# Side-chain replacements in an antibody Fv modelled against Gp24

## The starting design

The starting design is an antibody Fv directed at the structural cement protein Gp24 from Oceaniglobus. All structures and outcomes here are computed, and none comes from measurement.

Target: MAVQSTYAETMPVALNGMIANTEPNVLISREVQTAAIGFGKVVKQGTADKQVQAATAANDVVRGITVRDQSATGDEFAVADSALVMTKGVIWVTAFDTVVAGAPVYMRVAGGAGKFTDTTTDNLAIPGAIFETSGAADELVAIRLG

Starting design: VH: QVQLQESGPGLVAPSQSLSITCTVSGFSLSQYDVNWVRQPPGKGLEWLGMIAAKGDTFYNSALKSRLSISKDNSKSQVFLKMNSLHTDDTARYYCARDWPDGGFYWGQGTTVTVSS VL: DIVLTQSPASLSASVGETVTITCRASGNVEKYLAWYQQKQGKSPQLLVYYASDLVDGVPSRFSGSGSGTQYSLKINSLQPDDFGSYYCQHDFTTPFTFGGGTKLEIK

Here is the predicted structure of the unmutated complex.
């Protein structure tokens, strides 16, 4: 947070992949395989135990969601770099369509791919996840993992 | 079997409105998005807009002021309306559903000619 | 809005040649990019999704690649059935824009 010295000073803006609160969370480190992965993206198990890839299909095995690196100047984790992956906690992501707090979380695999919805058909389920906040299409919403 | 069928007016005068109906079968509009795309003769594809399963609508920003997309889930129909037609709105108009892995499953399209 | 710039706009090639079509995005589309083939008078048909994944039944001489803002479609050993128009499209964020197209003609 910026130091509050005037009324006009702004609060930090939530961004895709930001940790949403100060509750305890579980973050793991995994090597990016094949292609760079942005922040706030669902990842699947890679071919080696400590590797991950972006999840792209409804039947992918979810490992977690990439966490925005606050010290980084880029918008992604490069191939072969260590990605920070949340497996438990609350994280900001982008809604595809209208979502309701308490609903189960799915990732779009087509048409707004990589965004999040509570619509089940042909989307990738995020096991155990619920929407922490409600939101409209293209708004940032918080989801609770784990 | 998934099918999308467009039905439109064929010929429309400039300054009038275009209405096209997309009738779908083999899937539920309450669960799938439907997109609209057009292609002028001899030219490329232009995305017009989409109506999401939950009813949210999205439009091509250049055409947004003239476009309206709606649907009737119980009739399995999606509607495209475009106002204030110009001759360069002459095109083949498609409706399309999202493919499960990516991209679109397309209807056959319907040709609309805007001419006096 | 993310603009896709497709090149070349037209291409003449002989049967048996290998061609590459490129698609450059004005912003990162995170591999959410599809390639379509369109034969004259027909609806577009999906060839590739997620930048590199072939649709079942598409010949293996087609391959897609790329990440970030730069993508390509390669057609090895062109066959007569491959001539037509090709379009890229992203489905990352609305509007789900198309590239301008590439017309592939027999030489």
């Amino acid at each position: 947070m910026a130091v509050q010295s005037t009324y006009a000073e702004t609060m930090p803006v939530a961004l895709n992949g930001m940790i949403a609160n100060t509750e305890p969370n579980v973050l793991i480190s995994r090597e990016v395989q094949t292609a760079a992965i942005g922040f706030g993206k669902v990842v699947k198990q890679g071919t080696a135990d400590k590797q991950v890839q972006a999840a792209t299909a409804a039947n992918d095995v979810v490992r977690g969601i990439t966490v925005r690196d606050q010290s980084a100047t880029g918008d992604e984790f490069a191939v072969a770099d260590s990605a920070l992956v949340m497996t438990k906690g609350v994280i900001w992501v982008t809604a595809f369509d209208t979502v309701v707090a308490g609903a189960p979380v799915y990732m779009r695999v087509a048409g707004g791919a990589g965004k999040f919805t509570d619509t089940t058909t042909d989307n990738l389920a995020i096991p155990g996840a619920i929407f922490e906040t409600s939101g409209a299409a293209d708004e940032l919403v918080a989801i609770r993992l784990g | 079997q998934v099918q999308l069928q467009e039905s439109g007016p064929g010929l429309v005068a400039p300054s009038q409105s275009l209405s096209i109906t997309c009738t779908v079968s083999g899937f539920s509009l309450s669960q799938y998005d439907v997109n609209w795309v057009r292609q002028p003769p001899g030219k490329g594809l232009e995305w017009l807009g989409m109506i999401a399963a939950k009813g949210d609508t999205f439009y091509n920003s250049a055409l947004k002021s003239r476009l309206s997309i709606s649907k009737d889930n119980s009739k399995s129909q999606v509607f495209l309306k475009m106002n204030s037609l110009h001759t360069d709105d002459t095109a083949r108009y498609y409706c399309a559903r999202d493919w499960p892995d990516g991209g679109f499953y397309w209807g056959q399209g319907t040709t609309v000619t805007v001419s006096s | 809005d993310i603009v896709l710039t497709q090149s070349p706009a037209s291409l003449s090639a002989s049967v048996g040649e290998t061609v590459t079509i490129t698609c450059r995005a004005s912003g990162n589309v995170e591999k959410y990019l599809a390639w379509y083939q369109q034969k004259q008078g027909k609806s577009p048909q999906l060839l590739v999704y997620y930048a590199s994944d072939l649709v079942d039944g598409v010949p293996s001489r087609f391959s897609g690649s790329g990440s970030g803002t730069q993508y390509s479609l390669k057609i090895n050993s062109l066959q007569p059935d491959d001539f037509g128009s090709y379009y890229c499209q992203h489905d990352f964020t609305t509007p789900f824009t198309f590239g301008g197209g590439t017309k592939l003609e027999i030489k």

Numbering is sequential along each chain. HC and LC mark the binder's heavy and light chains, and unprefixed residues belong to the target.

The Fv sits on a surface made mostly of loops. HC Asp33 and HC Asp98 form salt bridges with Arg108, HC Lys54 with Asp118, and LC Glu30 with Lys41. HC CDR2 lies along Phe96–Thr98, while LC CDR1 and CDR3 meet the Gly111–Gly114 loop. Each variant is built on and compared with the reference, the best design so far.

## Serine in place of HC Phe58

Due to this CDR2 replacement, the predicted interaction is severely undermined. The phenyl ring rests against Ala137, whereas the serine variant has no reliable docking, perhaps because serine is too small to cover that surface. The reference stands.

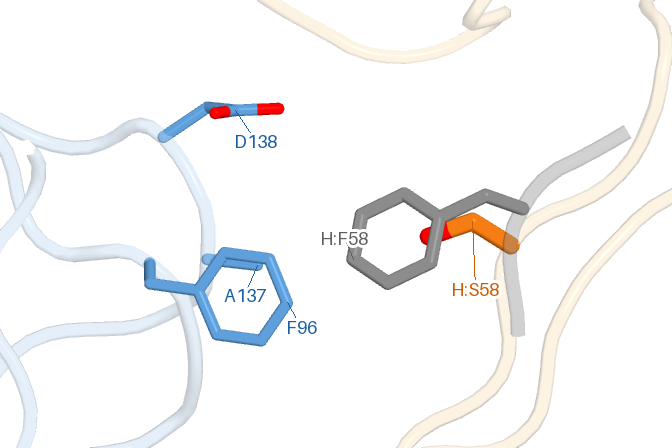
Serine in place of HC Phe58 near Phe96, Ala137 and Asp138, with the old side chain gray, the new one orange and target residues blue. These views use one predicted model apiece and draw its polar contacts as dashes; only those that persist from model to model count as bonds in the text.

## Methionine in place of LC Tyr32

With methionine at this CDR1 position, predicted binding is stronger than for the reference. Tyrosine lies against Ala113 and Gly114, methionine against Ala113 alone, and LC CDR3 also loosens its contact with that loop. These losses do not explain the gain, though a flexible chain may fit more easily than a ring. The variant becomes the reference.

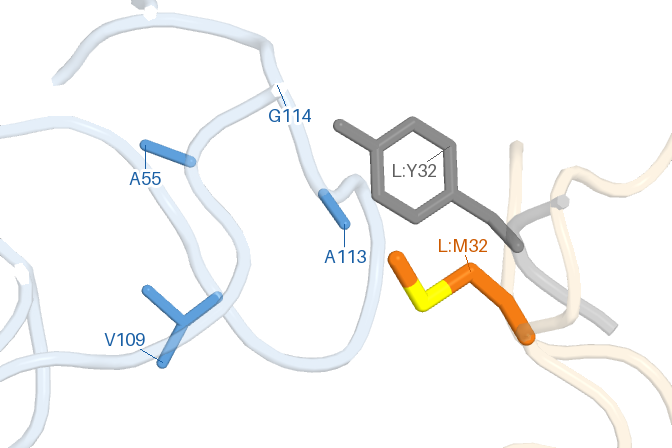
Methionine in place of LC Tyr32, with Val109, Ala113 and Gly114.

## Asparagine in place of LC Met32

Per the model, asparagine here probably enhances recognition greatly. It only grazes Val109 and Ala113, giving up methionine's packing. The progression from tyrosine suggests that less bulk suits this glycine-rich loop. Asparagine is carried forward.

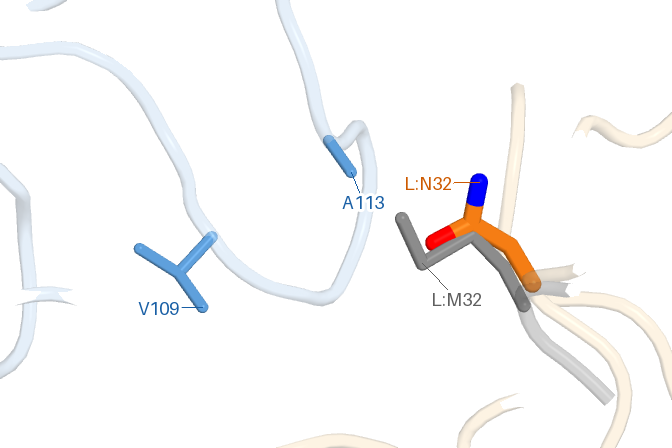
Asparagine in place of LC Met32, with Val109 and Ala113.

## Tryptophan in place of HC Asp33

Due to this CDR1 replacement, the modelled interaction is heavily undermined. Tryptophan lies against Phe96 and Arg108 but cannot reproduce aspartate's salt bridge to the arginine. HC Met50 also leaves Phe96, and HC Lys54 loses its hydrogen bond to the Thr98 backbone. New hydrogen bonds elsewhere apparently do not compensate, and aspartate stays.

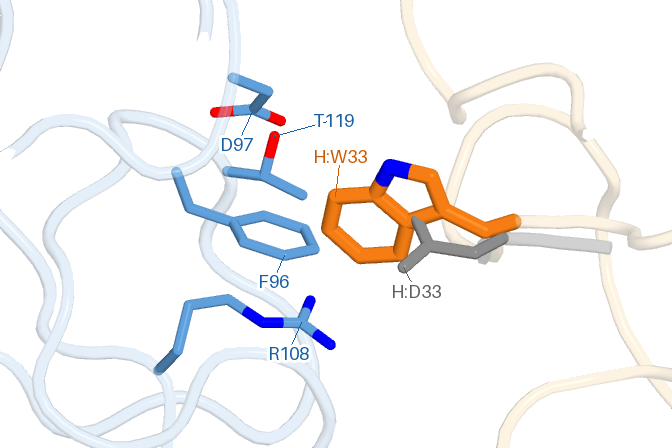
Tryptophan in place of HC Asp33, with Phe96, Asp97, Arg108 and Thr119.

## Replacements at HC Ser30, Asp98, Pro100 and Asp101

With alanine in place of HC Ser30, asparagine of HC Asp98, glutamate of HC Pro100 and tyrosine of HC Asp101, predicted binding is stronger. HC position 30 makes no steady contact either way, and the tyrosine merely brushes Ala110. Asparagine gives up a salt bridge to Arg108, while glutamate keeps proline's contact with Asp122 but brings like charges together. HC Lys54 gains packing on Thr119. The contacts offer no clear explanation, and no single replacement can be credited. All four enter the reference.

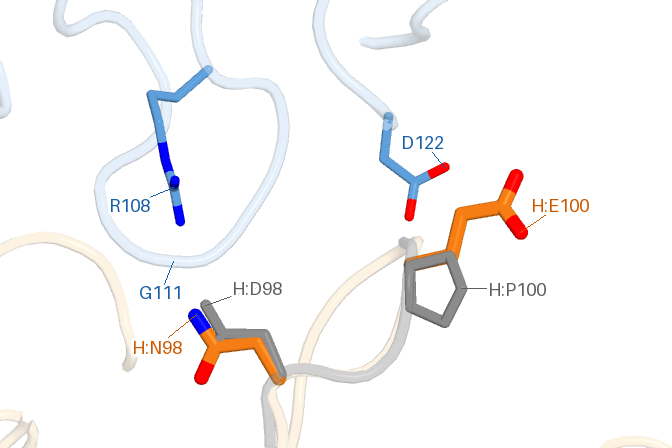
Glutamate in place of HC Pro100 and asparagine in place of HC Asp98, with Arg108, Gly111 and Asp122.

## Replacements at HC Ala52, Asp56, Phe58 and LC Phe92

Per the model, serine in place of both HC Ala52 and HC Asp56, with tyrosine in place of both HC Phe58 and LC Phe92, probably impairs recognition. HC Ser52 remains peripheral, and HC Ser56 keeps the hydrogen bonds to Thr98. HC Tyr58 adds hydrogen bonds to Asp138 and the Phe96 backbone. LC Tyr92 bonds to Lys41, but LC Glu30 loses its salt bridge there, and HC Lys54 leaves Thr119. These losses may outweigh the additions. The reference is unchanged.

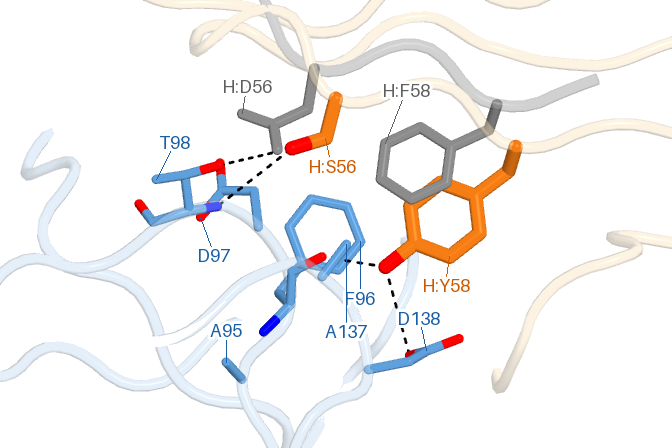
Serine in place of HC Asp56 and tyrosine in place of HC Phe58, with Phe96, Asp97, Thr98, Ala137 and Asp138.

## Replacements at HC Gln31, Asp33, Glu100 and Gly102

Due to tyrosine in place of both HC Gln31 and HC Asp33, asparagine of HC Glu100 and tryptophan of HC Gly102, the computed interaction is badly undermined. The Fv shifts on the target. HC Tyr31 still meets Thr121, HC Asn100 hardly reaches Asp122, and the tryptophan finds no steady partner. HC Tyr33 contacts Phe96 and Asp97, but the Arg108 salt bridge disappears, a plausible contributor. The set is discarded.

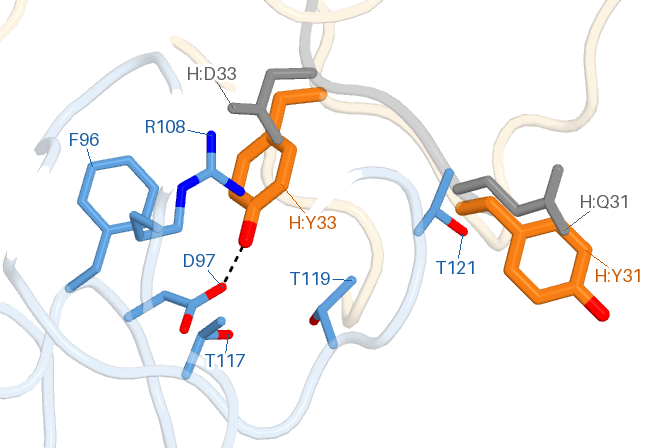
Tyrosine in place of HC Asp33 and HC Gln31, with Phe96, Asp97, Arg108 and Thr121.

## Proline in place of HC Glu100

With proline restored in CDR3, predicted binding is about the same as for the reference. Both residues lie against Asp122, and removing the like charge brings no evident benefit. Glutamate therefore seems unnecessary for the earlier joint gain, although it stays in the reference.

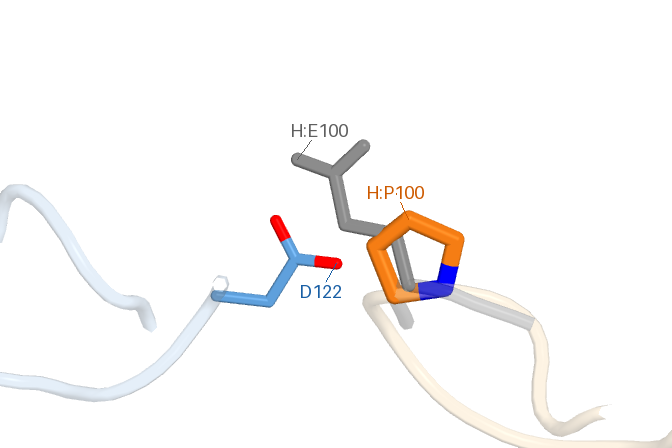
Proline in place of HC Glu100, with Asp122.

## Replacements at HC Asp33, Lys54, Asp56 and LC Phe92

Per the model, lysine in place of HC Asp33, serine of HC Lys54, threonine of HC Asp56 and isoleucine of LC Phe92 together probably impair recognition severely. No dependable complex emerges. The new lysine would face the like-charged Arg108, and serine cannot form a salt bridge with Asp118. The individual effects cannot be separated, and the reference stands.

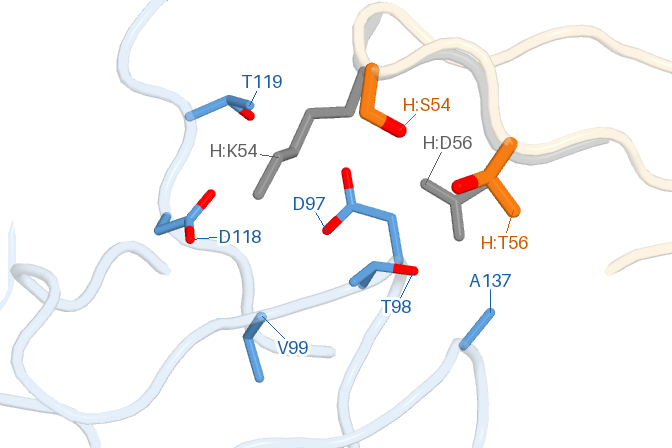
Serine in place of HC Lys54 and threonine in place of HC Asp56, laid onto the reference pose, with Asp97, Thr98 and Asp118.

## Arginine in place of LC Asp91

Due to this CDR3 replacement, the predicted interaction is strongly undermined. Arginine keeps the packing on Gly111 and the main-chain bond to Gly112, but loses aspartate's hydrogen bond to the Gly111 backbone. HC contacts with Thr119, Thr121 and Asp122 are also lost, suggesting that the long cationic chain disturbs the wider fit. Aspartate is retained.

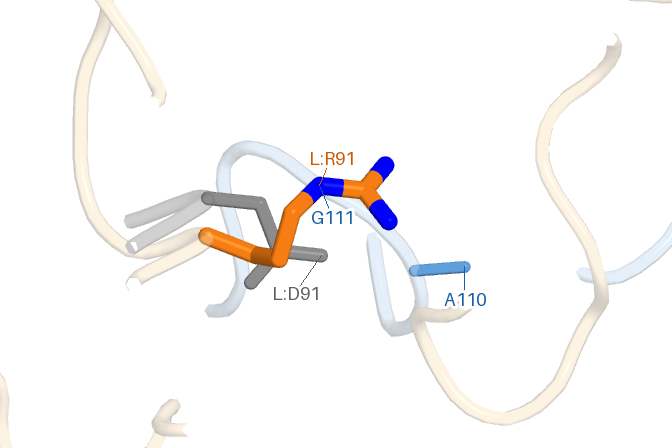
Arginine in place of LC Asp91, with Ala110 and Gly111.

## Replacements at HC Gln31, Asp33, Phe58 and LC Phe96

With leucine in place of HC Gln31, glycine of HC Asp33, aspartate of HC Phe58 and tyrosine of LC Phe96, predicted binding is far weaker. The original residues contact Thr121, Arg108, Ala137 and Gly111, respectively, whereas the variant has no trustworthy placement. Losing both the Arg108 salt bridge and the ring over Ala137 is a likely cause. None is kept.

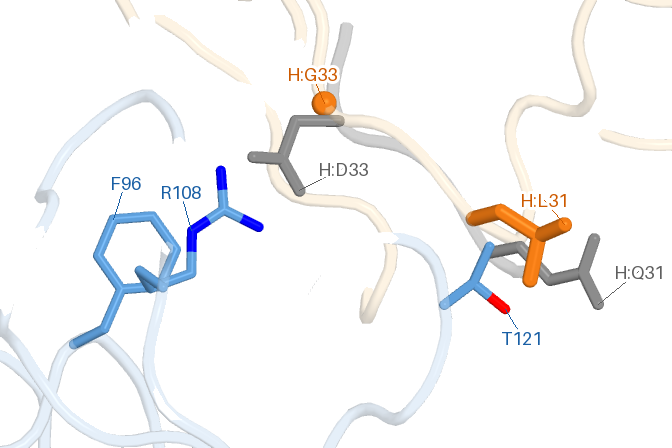
Leucine in place of HC Gln31 and glycine in place of HC Asp33, with Phe96, Arg108 and Thr121.

## Tyrosine in place of HC Lys54

Per the model, tyrosine at this CDR2 position probably impairs recognition sharply. Lysine pairs with Asp118, bonds to the Thr98 backbone and lies along Thr119. The tyrosine variant cannot be docked with confidence, which suggests that this pocket needs a slender, positive side chain. Lysine stays.

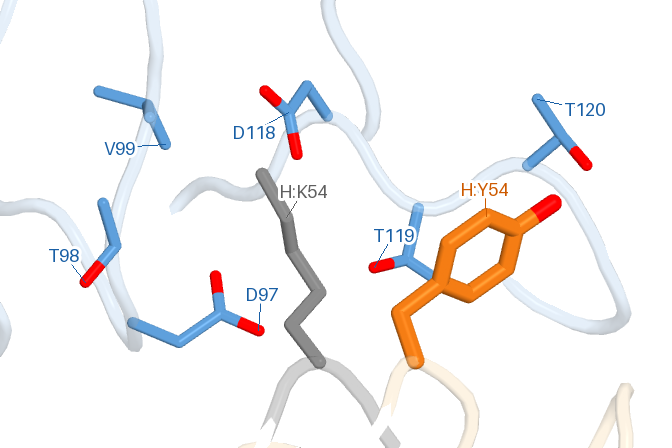
Tyrosine in place of HC Lys54, with Thr98, Asp118 and Thr119.

## Threonine in place of LC Asp91

Due to this replacement, the modelled interaction is undermined. The main-chain bond to Gly112 survives, but the hydrogen bond and packing at Gly111 vanish, and HC Lys54 leaves Thr119. As with arginine, the carboxylate's hold on the target backbone appears to be missed. The reference is unchanged.

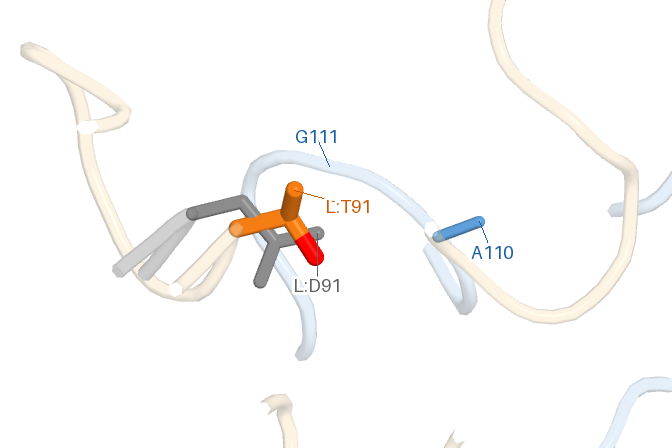
Threonine in place of LC Asp91, with Ala110 and Gly111.

## Replacements at HC Gln31, Lys54, Glu100 and LC Asp91

With leucine in place of HC Gln31, arginine of HC Lys54, tryptophan of HC Glu100 and alanine of LC Asp91, predicted binding is much weaker. No credible pose results. Alanine lacks the carboxylate that bonds to Gly111, and arginine, though still positive, may fit poorly beside Asp118. Neither can be singled out, and the set is discarded.

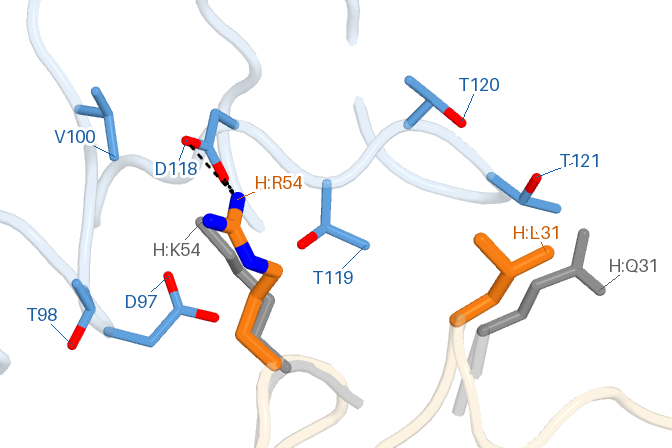
Arginine in place of HC Lys54 and leucine in place of HC Gln31, with Thr98, Asp118, Thr119 and Thr121.

## The final design

The best design carries LC Asn32 with HC Ala30, Asn98, Glu100 and Tyr101. Its interface is modelled with confidence, and its predicted binding is far better than that of the starting design.

Final design: VH: QVQLQESGPGLVAPSQSLSITCTVSGFSLAQYDVNWVRQPPGKGLEWLGMIAAKGDTFYNSALKSRLSISKDNSKSQVFLKMNSLHTDDTARYYCARNWEYGGFYWGQGTTVTVSS VL: DIVLTQSPASLSASVGETVTITCRASGNVEKNLAWYQQKQGKSPQLLVYYASDLVDGVPSRFSGSGSGTQYSLKINSLQPDDFGSYYCQHDFTTPFTFGGGTKLEIK

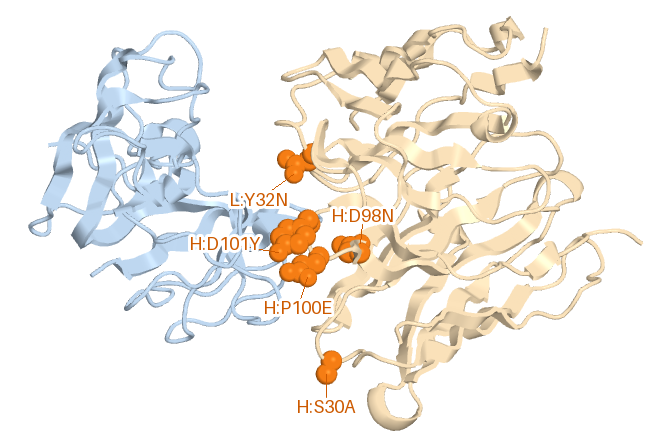
The final complex, with the target pale blue, the binder pale orange and the side chains that differ from the start as orange spheres.

## What the target asks of a binder

The predictions favor aspartate at HC position 33 opposite Arg108, lysine at HC position 54 between Asp118 and Thr98, and phenylalanine at HC position 58 over Ala137. At the glycine-rich loop, they favor aspartate at LC position 91 to accept a hydrogen bond from the Gly111 backbone, and a compact asparagine at LC position 32. HC position 100 accepts either proline or glutamate.

They disfavor trading those charged residues for aromatic ones, reversing their charges, stripping the ring from HC position 58 or crowding LC position 32. Additional hydrogen bonds or packing do not by themselves improve predicted binding.